# Design review: a three-helix minibinder against UPF0434 protein CIK06_05245

Target, UPF0434 protein CIK06_05245 from Actinomycetes (possibly a single domain of it): MALDPQLLEILACPDTHHAPLDYDAAAQTLTCAECGRIFEIRDDVPVLLLDEARGGPQAADPAGAGR
Starting binder, 79 residues: SIRLEIRELIREAERLIEFAKKFDSERARKIVEFLEDIREKLEKALRESDSVDELASTYRESLKQIITIETIIPMLPHQ

The two are predicted to dock like this:
Amino acid sequence: MALDPQLLEILACPDTHHAPLDYDAAAQTLTCAECGRIFEIRDDVPVLLLDEARGGPQAADPAGAGR
Amino acid sequence: SIRLEIRELIREAERLIEFAKKFDSERARKIVEFLEDIREKLEKALRESDSVDELASTYRESLKQIITIETIIPMLPHQ
């Protein structure tokens, strides 16, 4: 079952920036437009928990560390 | 019973509506609107449906939507 578009408009990344989420119905994922975290949708319920997400800031650019 | 479960879910939607109305954001307003639609759908099912299967299907769909709202509603106080 696909997410209701009106519900999708309400969802946000659970991190402090609350960025919009990009929905992928085939993968059953929501991807944060700001930090790139990937959240799963299980049994039609999004799992919007930071410690359940994949990717994100720690997988992002280490360029700051190279300075 | 399924009818009792539906009544409990309506009460939960009403509690979430009351909470969300305390916030002055676009997300909070959309949450209230969505929850009011769920409540009306559940109330209509109680009034009009005699089918246990139909009531159960409506309950399950609405429960998933309310659980989803419950995961994001804590964001409202913390922006």

All structures and binding outcomes here are computed; nothing has been measured.

The site combines a short helical stretch of the target, with Gln6, Leu7, Glu9 and Ile10, and nearby loops carrying Asp4, Leu11, Ala12, His18, Asp43, Asp44, Val45 and Pro46. It is a greasy patch with acidic residues around it.

The starting binder meets it with helices 2 and 3. On helix 2, Arg27 hydrogen-bonds through its side chain to the backbone of target Ile10, Lys30 forms a salt bridge with target Glu9, and Ile31 and Phe34 cover target Ile10. Phe34 also reaches target Asp4, Gln6 and Leu7. On helix 3, Lys64 pairs with target Asp44, Thr68 and Ile69 lie against target Leu7, Ile72 covers target Ile10 and Leu11, and Met75 sits by target His18.

Each mutant below carries two swaps and is compared with the incumbent, the best design up to that point.

## 1. Ile31→Ala and Phe34→Leu

The Ile31→Ala, Phe34→Leu mutant is predicted to bind the target about as well as the incumbent, which stays in place. Ala31 only grazes target Ile10, where Ile31 rested firmly. Leu34 keeps target Gln6, Leu7 and Ile10 but gives up Asp4. Binder Gln65 now reaches target Leu7, which may offset some of the lost surface.

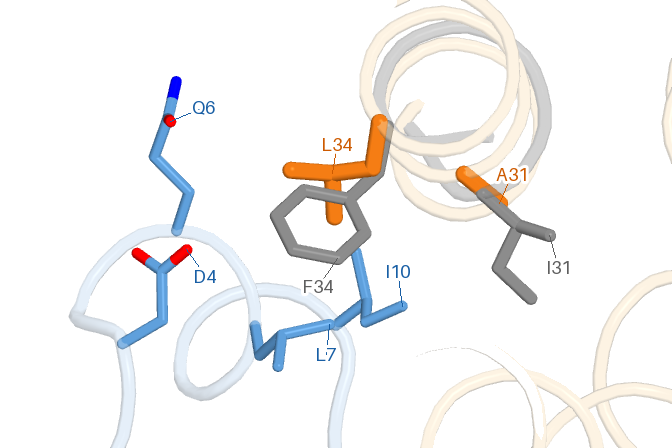
Ile31→Ala and Phe34→Leu near target Asp4, Gln6, Leu7 and Ile10, with the old side chains gray, the new ones orange and the target's residues blue. In every panel, a dashed line is a polar contact in that particular model; some don't hold up in repeat predictions, and the text doesn't count them.

## 2. Phe34→Tyr and Glu61→Tyr

With Phe34→Tyr and Glu61→Tyr, the binder's predicted association with the target seems to hold, and the incumbent is kept. Tyr34 covers the same four target residues as Phe34 and adds a hydrogen bond to target Asp4. On helix 3, Glu61 had no lasting contact, while Tyr61 leans on target Met1. These additions bring no predicted gain, and the contacts do not say why.

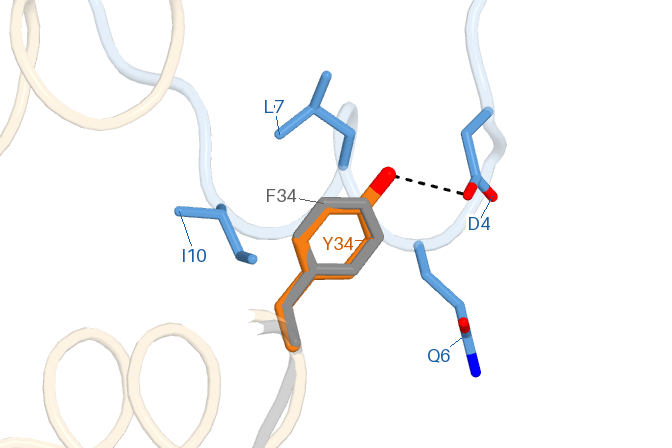
Phe34→Tyr beside target Asp4, Gln6, Leu7 and Ile10.

## 3. Lys30→Ile and Phe34→His

Seemingly, the predicted affinity of the Lys30→Ile, Phe34→His mutant is far lower than the incumbent's, so neither swap is carried forward. Ile30 touches target Gln6 and Ile10 but loses the salt bridge to target Glu9. His34 keeps target Asp4 and Leu7 and lets go of Gln6 and Ile10. A likely reason is that uncharged Ile cannot answer the charge on Glu9, though His34 may share the blame.

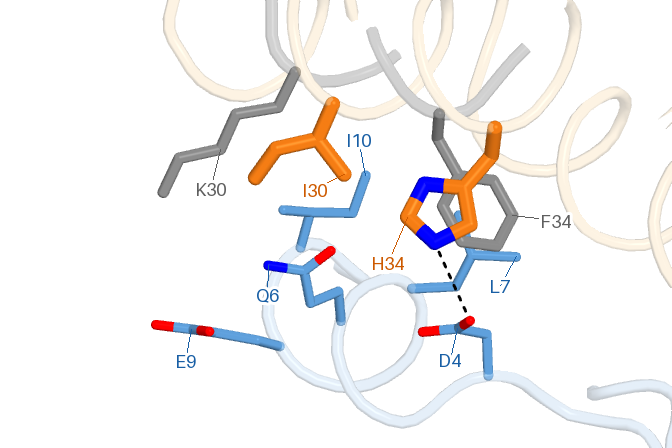
Lys30→Ile and Phe34→His near target Asp4, Gln6, Leu7, Glu9 and Ile10.

## 4. Arg27→Leu and Asp37→Tyr

The Arg27→Leu, Asp37→Tyr mutant shows poorer predicted binding, and the incumbent remains. Leu27 still rests against target Ile10, but the hydrogen bond to that residue's backbone is gone, probably because Leu has no polar group to make it. Binder Ile31 also loses its hold on Ile10. Position 37, at the edge of the site, changes little: Asp37 brushes target Gln6, and Tyr37 brushes target Asp4.

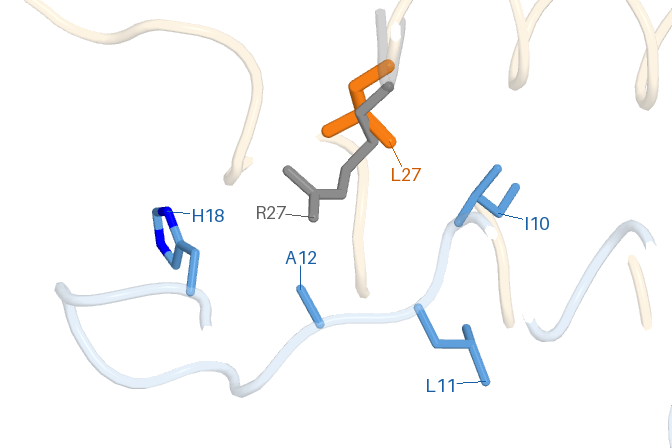
Arg27→Leu near target Ile10, Leu11, Ala12 and His18.

## 5. Glu61→Pro and Lys64→Asp

The Glu61→Pro, Lys64→Asp mutant is expected to bind the target about as well as the incumbent, which is retained. Lys64 made a salt bridge to target Asp44 and a side-chain hydrogen bond to the backbone of target Asp43. Asp64 instead sets like charge near Asp44, keeping only the contact with target Val45. Residue 61 lacks a stable contact either way. New contacts from binder Gln65 to target Leu7 and from Gln79, by hydrogen bond, to target His18 may compensate.

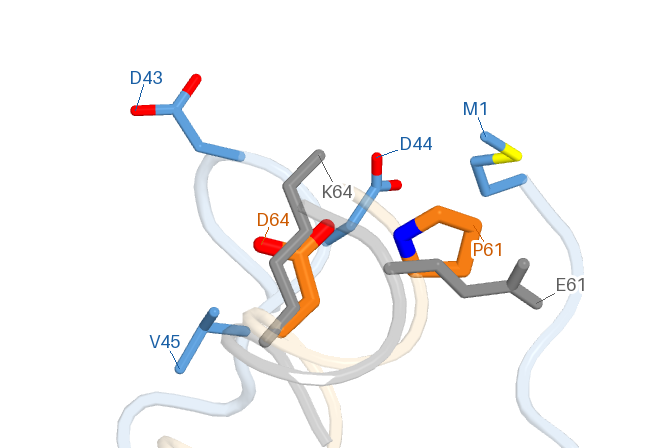
Glu61→Pro and Lys64→Asp near target Met1, Asp43, Asp44 and Val45.

## 6. Lys30→Asp and Thr68→Met

With Lys30→Asp and Thr68→Met, the predicted association with the target seems to deteriorate greatly; the incumbent stands. Lys30 held target Glu9 by a salt bridge, and Thr68 lay against target Leu7 and Pro46. The model finds no pose it trusts for the mutant, so new contacts cannot be read. Asp30 would put a negative charge where a positive one met Glu9, a plausible cause, but the effect of Met68 cannot be separated.

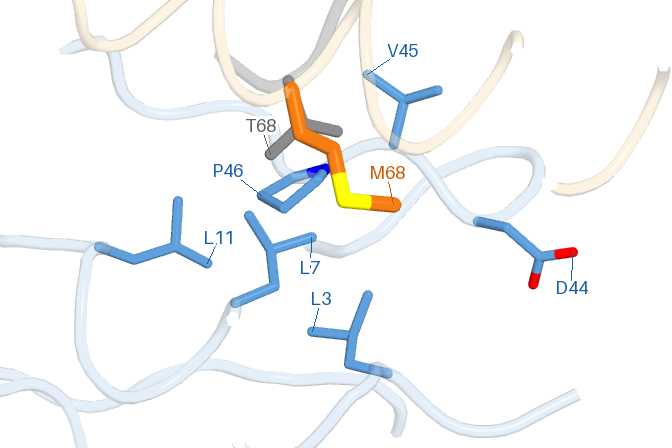
Thr68→Met near target Leu3, Leu7, Leu11, Asp44, Val45 and Pro46.

## 7. Phe34→Trp and Glu61→Gly

Seemingly, the Phe34→Trp, Glu61→Gly mutant has far lower predicted affinity than the incumbent, which is kept. Phe34 covered target Asp4, Gln6, Leu7 and Ile10, while Glu61 had no dependable partner. No reliable pose emerges for the pair. Trp is bulkier than Phe and may not fit the same space, although Gly61 could also contribute.

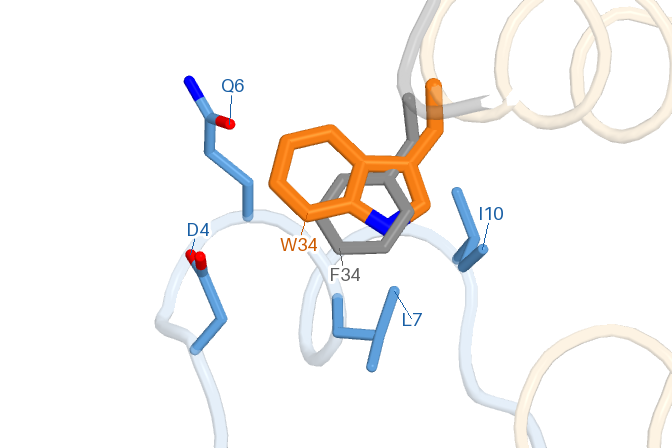
Phe34→Trp near target Asp4, Gln6, Leu7 and Ile10.

## 8. Arg27→Glu and Lys30→Pro

The Arg27→Glu, Lys30→Pro mutant shows much poorer predicted binding, and the incumbent holds its place. These swaps remove two neighboring anchors on helix 2: the hydrogen bond from Arg27 to the backbone of target Ile10 and the salt bridge from Lys30 to target Glu9. The mutant's placement is too uncertain to interpret. The likely problem is charge, since both positive side chains are lost beside an acidic target residue.

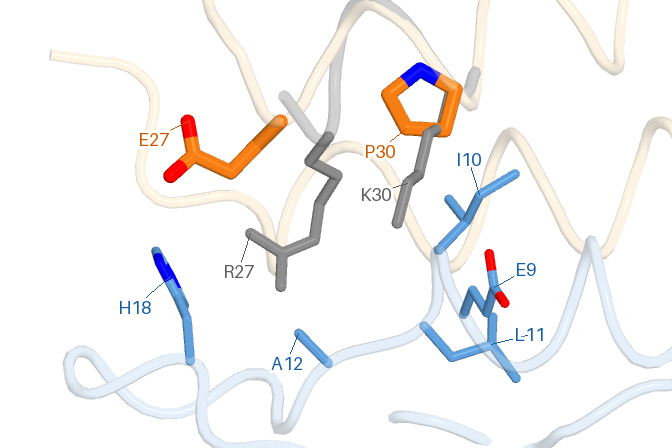
Arg27→Glu and Lys30→Pro, laid onto the earlier design's pose, near target Glu9, Ile10, Leu11, Ala12 and His18.

## 9. Ile31→Thr and Ile72→Val

The Ile31→Thr, Ile72→Val mutant is predicted to bind the target better than the incumbent, and both swaps are carried forward. Thr31 merely skims target Ile10, a weaker contact than Ile31 made. Val72 keeps both of Ile72's partners, target Ile10 and Leu11, and binder Thr68 now reaches Leu11 too. That extra nonpolar contact may help, but the contacts explain the gain only in part and do not show which swap matters more.

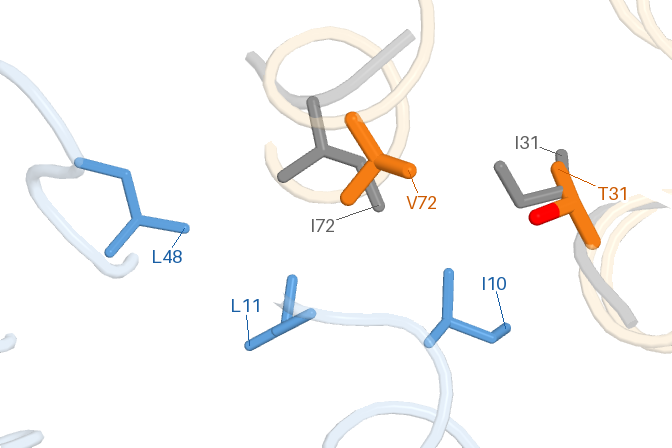
Ile31→Thr and Ile72→Val near target Ile10, Leu11 and Leu48.

## 10. Phe34→Leu and Met75→Ile

With Phe34→Leu and Met75→Ile, the predicted association with the target seems to improve, and this mutant becomes the incumbent. Leu34 keeps target Gln6, Leu7 and Ile10 while leaving Asp4. Ile75 stays on target His18 but leaves Ala12 and Pro14. Binder Gln65 gains target Leu7, and binder His78 joins Ile75 at His18. One possible reason is that nonpolar Leu34 suits the greasy residues without crowding charged Asp4. The share due to Ile75 is unknown.

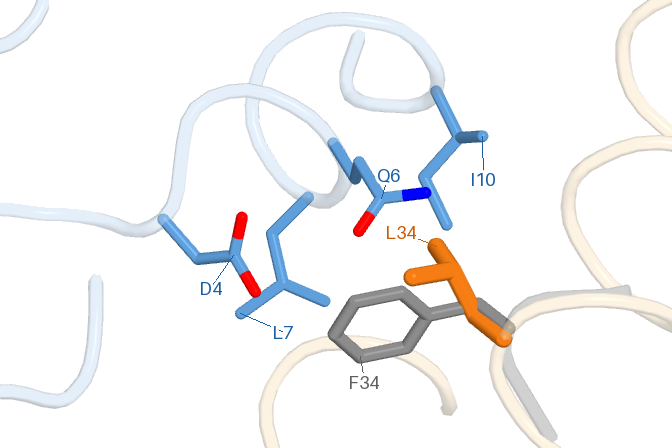
Phe34→Leu near target Asp4, Gln6, Leu7 and Ile10.

## 11. Glu18→Ser and Pro74→Ala

Seemingly, the predicted affinity of the Glu18→Ser, Pro74→Ala mutant is the same as that of the incumbent, which stays. Neither residue 18, on helix 1, nor residue 74, on helix 3, has a lasting target contact before or after, which probably explains the small effect. Elsewhere, binder Lys64 gains a salt bridge to target Asp43, while Gln65 loses target Leu7.

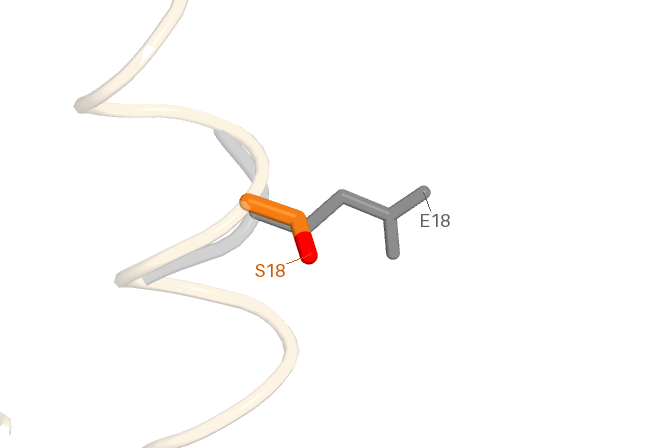
Glu18→Ser, with no target residue close enough to be drawn.

## 12. Leu34→Glu and Ile75→Leu

The Leu34→Glu, Ile75→Leu mutant shows much poorer predicted binding, leaving the incumbent unchanged. Leu34 sat on target Gln6, Leu7 and Ile10, and Ile75 sat on target His18. With both replaced, the modelled pose cannot be relied on. A charged Glu is a poor match for nonpolar Leu7 and Ile10, which is the likelier trouble, though Leu75 is not cleared.

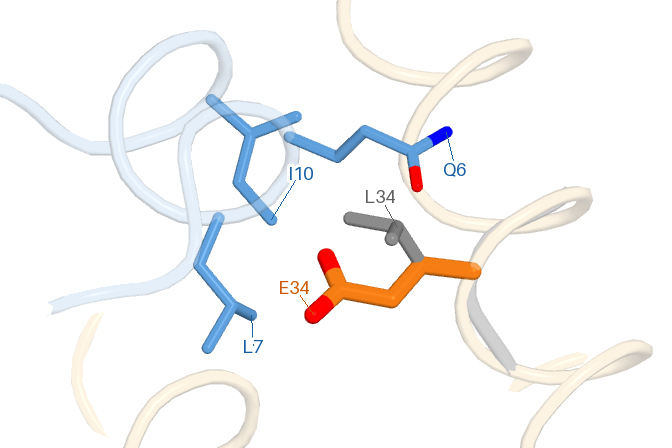
Leu34→Glu, laid onto the earlier design's pose, near target Gln6, Leu7 and Ile10.

## 13. Arg27→Ser and Gln65→Tyr

The Arg27→Ser, Gln65→Tyr mutant is predicted to bind the target far worse than the incumbent, and neither swap is kept. Tyr65 holds target Leu7 and adds both packing and a hydrogen bond to target Asp4. Ser27, however, hardly meets target Ile10 and loses the hydrogen bond to its backbone. Binder Lys64 gains contact with target Asp44, while Thr71 leaves target Leu48. Small Ser probably cannot replace Arg's reach, and the new Tyr contacts do not make up the difference.

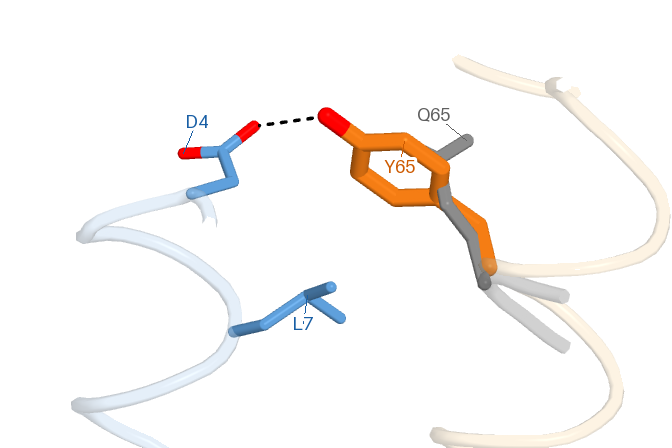
Gln65→Tyr near target Asp4 and Leu7.

## 14. Lys64→Ile and Val72→Phe

With Lys64→Ile and Val72→Phe, the predicted association with the target seems to deteriorate sharply, so the incumbent stays. Ile64 touches target Asp44 but has neither the salt bridge to it nor the hydrogen bond to the backbone of Asp43, and it leaves Val45. Phe72 keeps target Ile10 and Leu11 and adds Ala12 and Leu48, yet binder Leu34 loses Ile10. Phe's extra bulk may disturb the neighboring fit, so wider contact need not help.

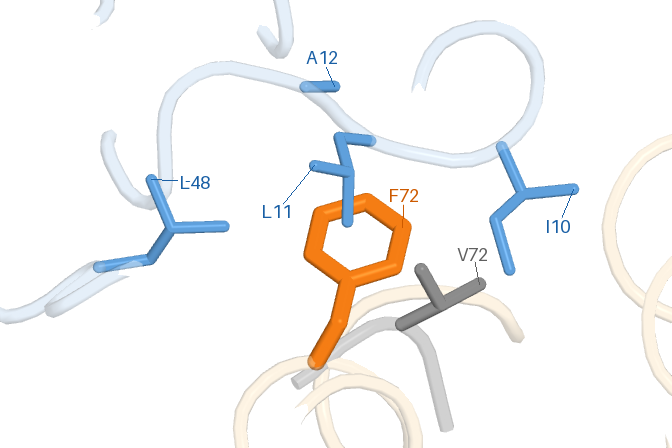
Val72→Phe near target Ile10, Leu11, Ala12 and Leu48.

## 15. Gln65→Asp and Ile75→Met

Seemingly, the Gln65→Asp, Ile75→Met mutant has lower predicted affinity than the incumbent, which remains. Asp65 still rests on target Leu7. Met75 recovers target Ala12 and Pro14 alongside His18, and binder Lys64 gains a salt bridge to target Asp43. The contact list therefore looks fuller, not poorer, and does not explain the loss. A negative charge at 65, close to acidic target Asp4, may be unfavorable.

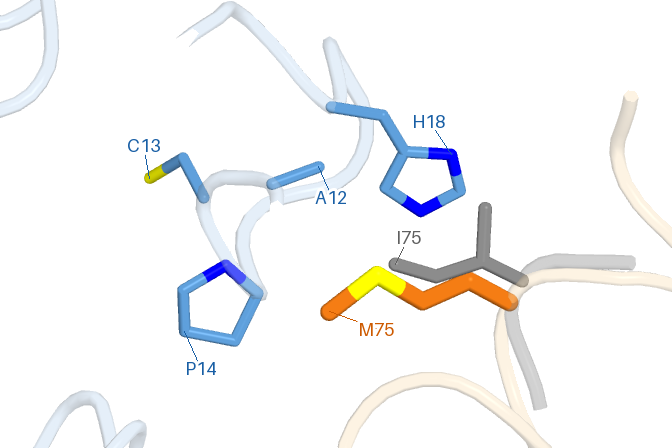
Ile75→Met near target Ala12, Cys13, Pro14 and His18.

## 16. Arg27→His and Gln79→Glu

The Arg27→His, Gln79→Glu mutant shows much poorer predicted binding, and the incumbent is retained. His27 preserves both the hydrogen bond to the backbone of target Ile10 and the contact with that residue. Gln79 only skirted target His18, and Glu79 has no durable contact. The direct changes thus explain little. Binder Lys64 loses its hydrogen bond to the backbone of target Asp43 and Gln65 loses target Leu7, which may account for part of the drop.

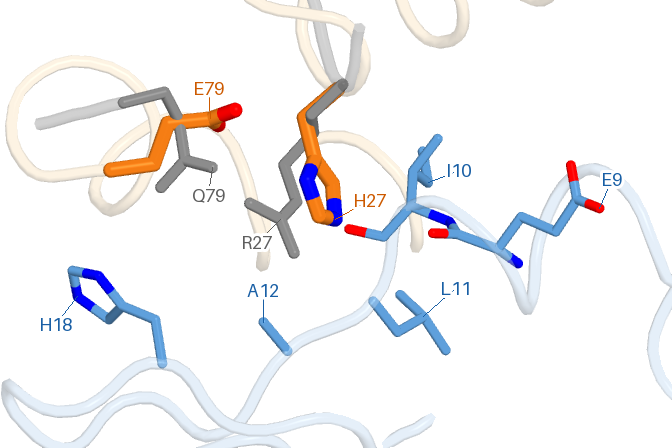
Arg27→His and Gln79→Glu near target Glu9, Ile10, Leu11, Ala12 and His18.

## 17. Lys64→Phe and Ile75→Arg

The Lys64→Phe, Ile75→Arg mutant is expected to bind the target far worse than the incumbent, which is unchanged. Lys64 joined target Asp43, Asp44 and Val45, and Ile75 rested on target His18. The mutant yields no dependable pose. Arg75 brings charge to a place held by a nonpolar side chain, one possible cause, but the loss of Lys64 cannot be set apart from it.

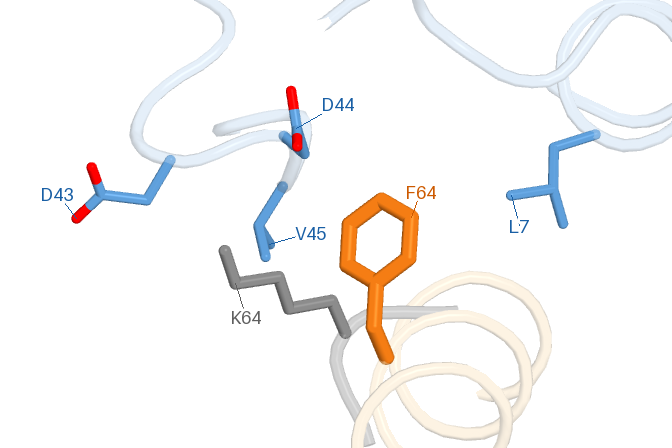
Lys64→Phe near target Leu7, Asp43, Asp44 and Val45.

## 18. Lys64→Arg and Gln65→Leu

With Lys64→Arg and Gln65→Leu, the predicted association with the target seems to deteriorate, and the incumbent keeps its place. Arg64 retains target Val45 but loses the salt bridge to Asp44 and the hydrogen bond to the backbone of Asp43. Leu65 has only a marginal contact with target Leu7. Arg carries the same charge as Lys but is larger, which may be why the pairing is not preserved.

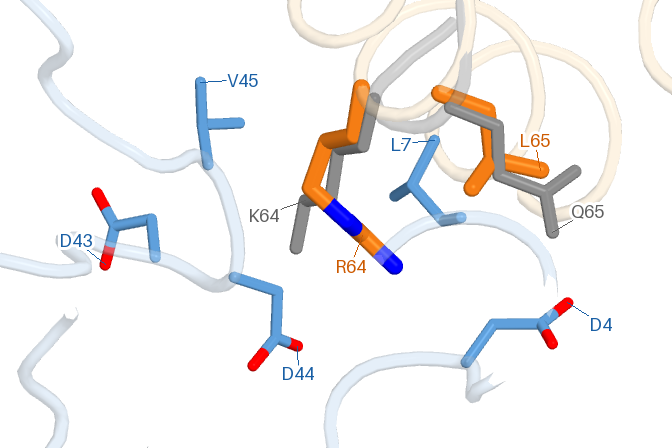
Lys64→Arg and Gln65→Leu near target Asp4, Leu7, Asp43, Asp44 and Val45.

## The best design

The best design is the start with Ile31→Thr, Phe34→Leu, Ile72→Val and Met75→Ile. Its predicted binding is far better than the start's, and its modelled interface is confident.

Final binder: SIRLEIRELIREAERLIEFAKKFDSERARKTVELLEDIREKLEKALRESDSVDELASTYRESLKQIITIETVIPILPHQ

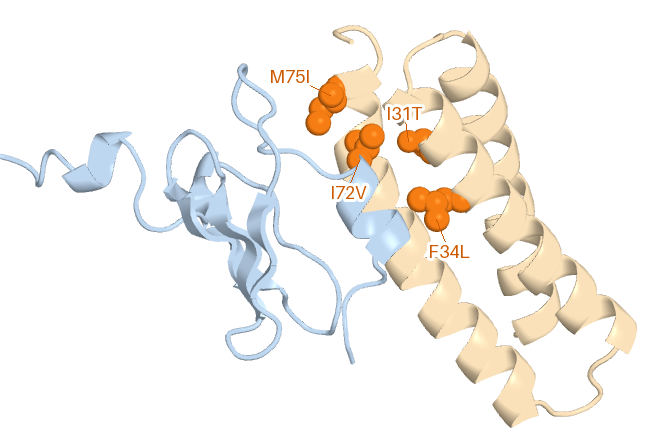
The whole final complex, with the target pale blue, the binder pale orange and the side chains that differ from the start shown as orange spheres.

## What this target wants from a binder

The predictions favor a nonpolar center flanked by positive side chains. Because every mutant carried two swaps, these lessons describe patterns, not isolated effects.

On helix 2, they favor Arg at 27, bonded to the backbone of target Ile10; Leu, Ser, His and Glu all appear in weaker mutants. They favor Lys at 30, facing target Glu9, over Ile, Asp or Pro. Position 34 suits Leu, on target Gln6, Leu7 and Ile10. Phe and Tyr are workable there, while Trp, His and Glu occur only in much weaker mutants. Position 31 needs little bulk, since Ala and Thr are both accepted.

On helix 3, Lys at 64 is the favored partner for target Asp43 and Asp44. The case is not absolute: Asp is tolerated in the starting background, whereas Ile, Phe and Arg accompany losses later. Gln at 65 is preferred to Tyr, Asp or Leu. Thr68 and Ile69 supply contact around target Leu7, and compact Val72 covers target Ile10 and Leu11. Ile75 sits well against target His18, with His78 beside it.

The predictions advise against negative charge facing target Glu9, charge within the greasy center, and bulk added merely to gain contacts. Several mutants with new contacts are still predicted to bind worse, so keeping the existing anchors looks more useful than counting additions.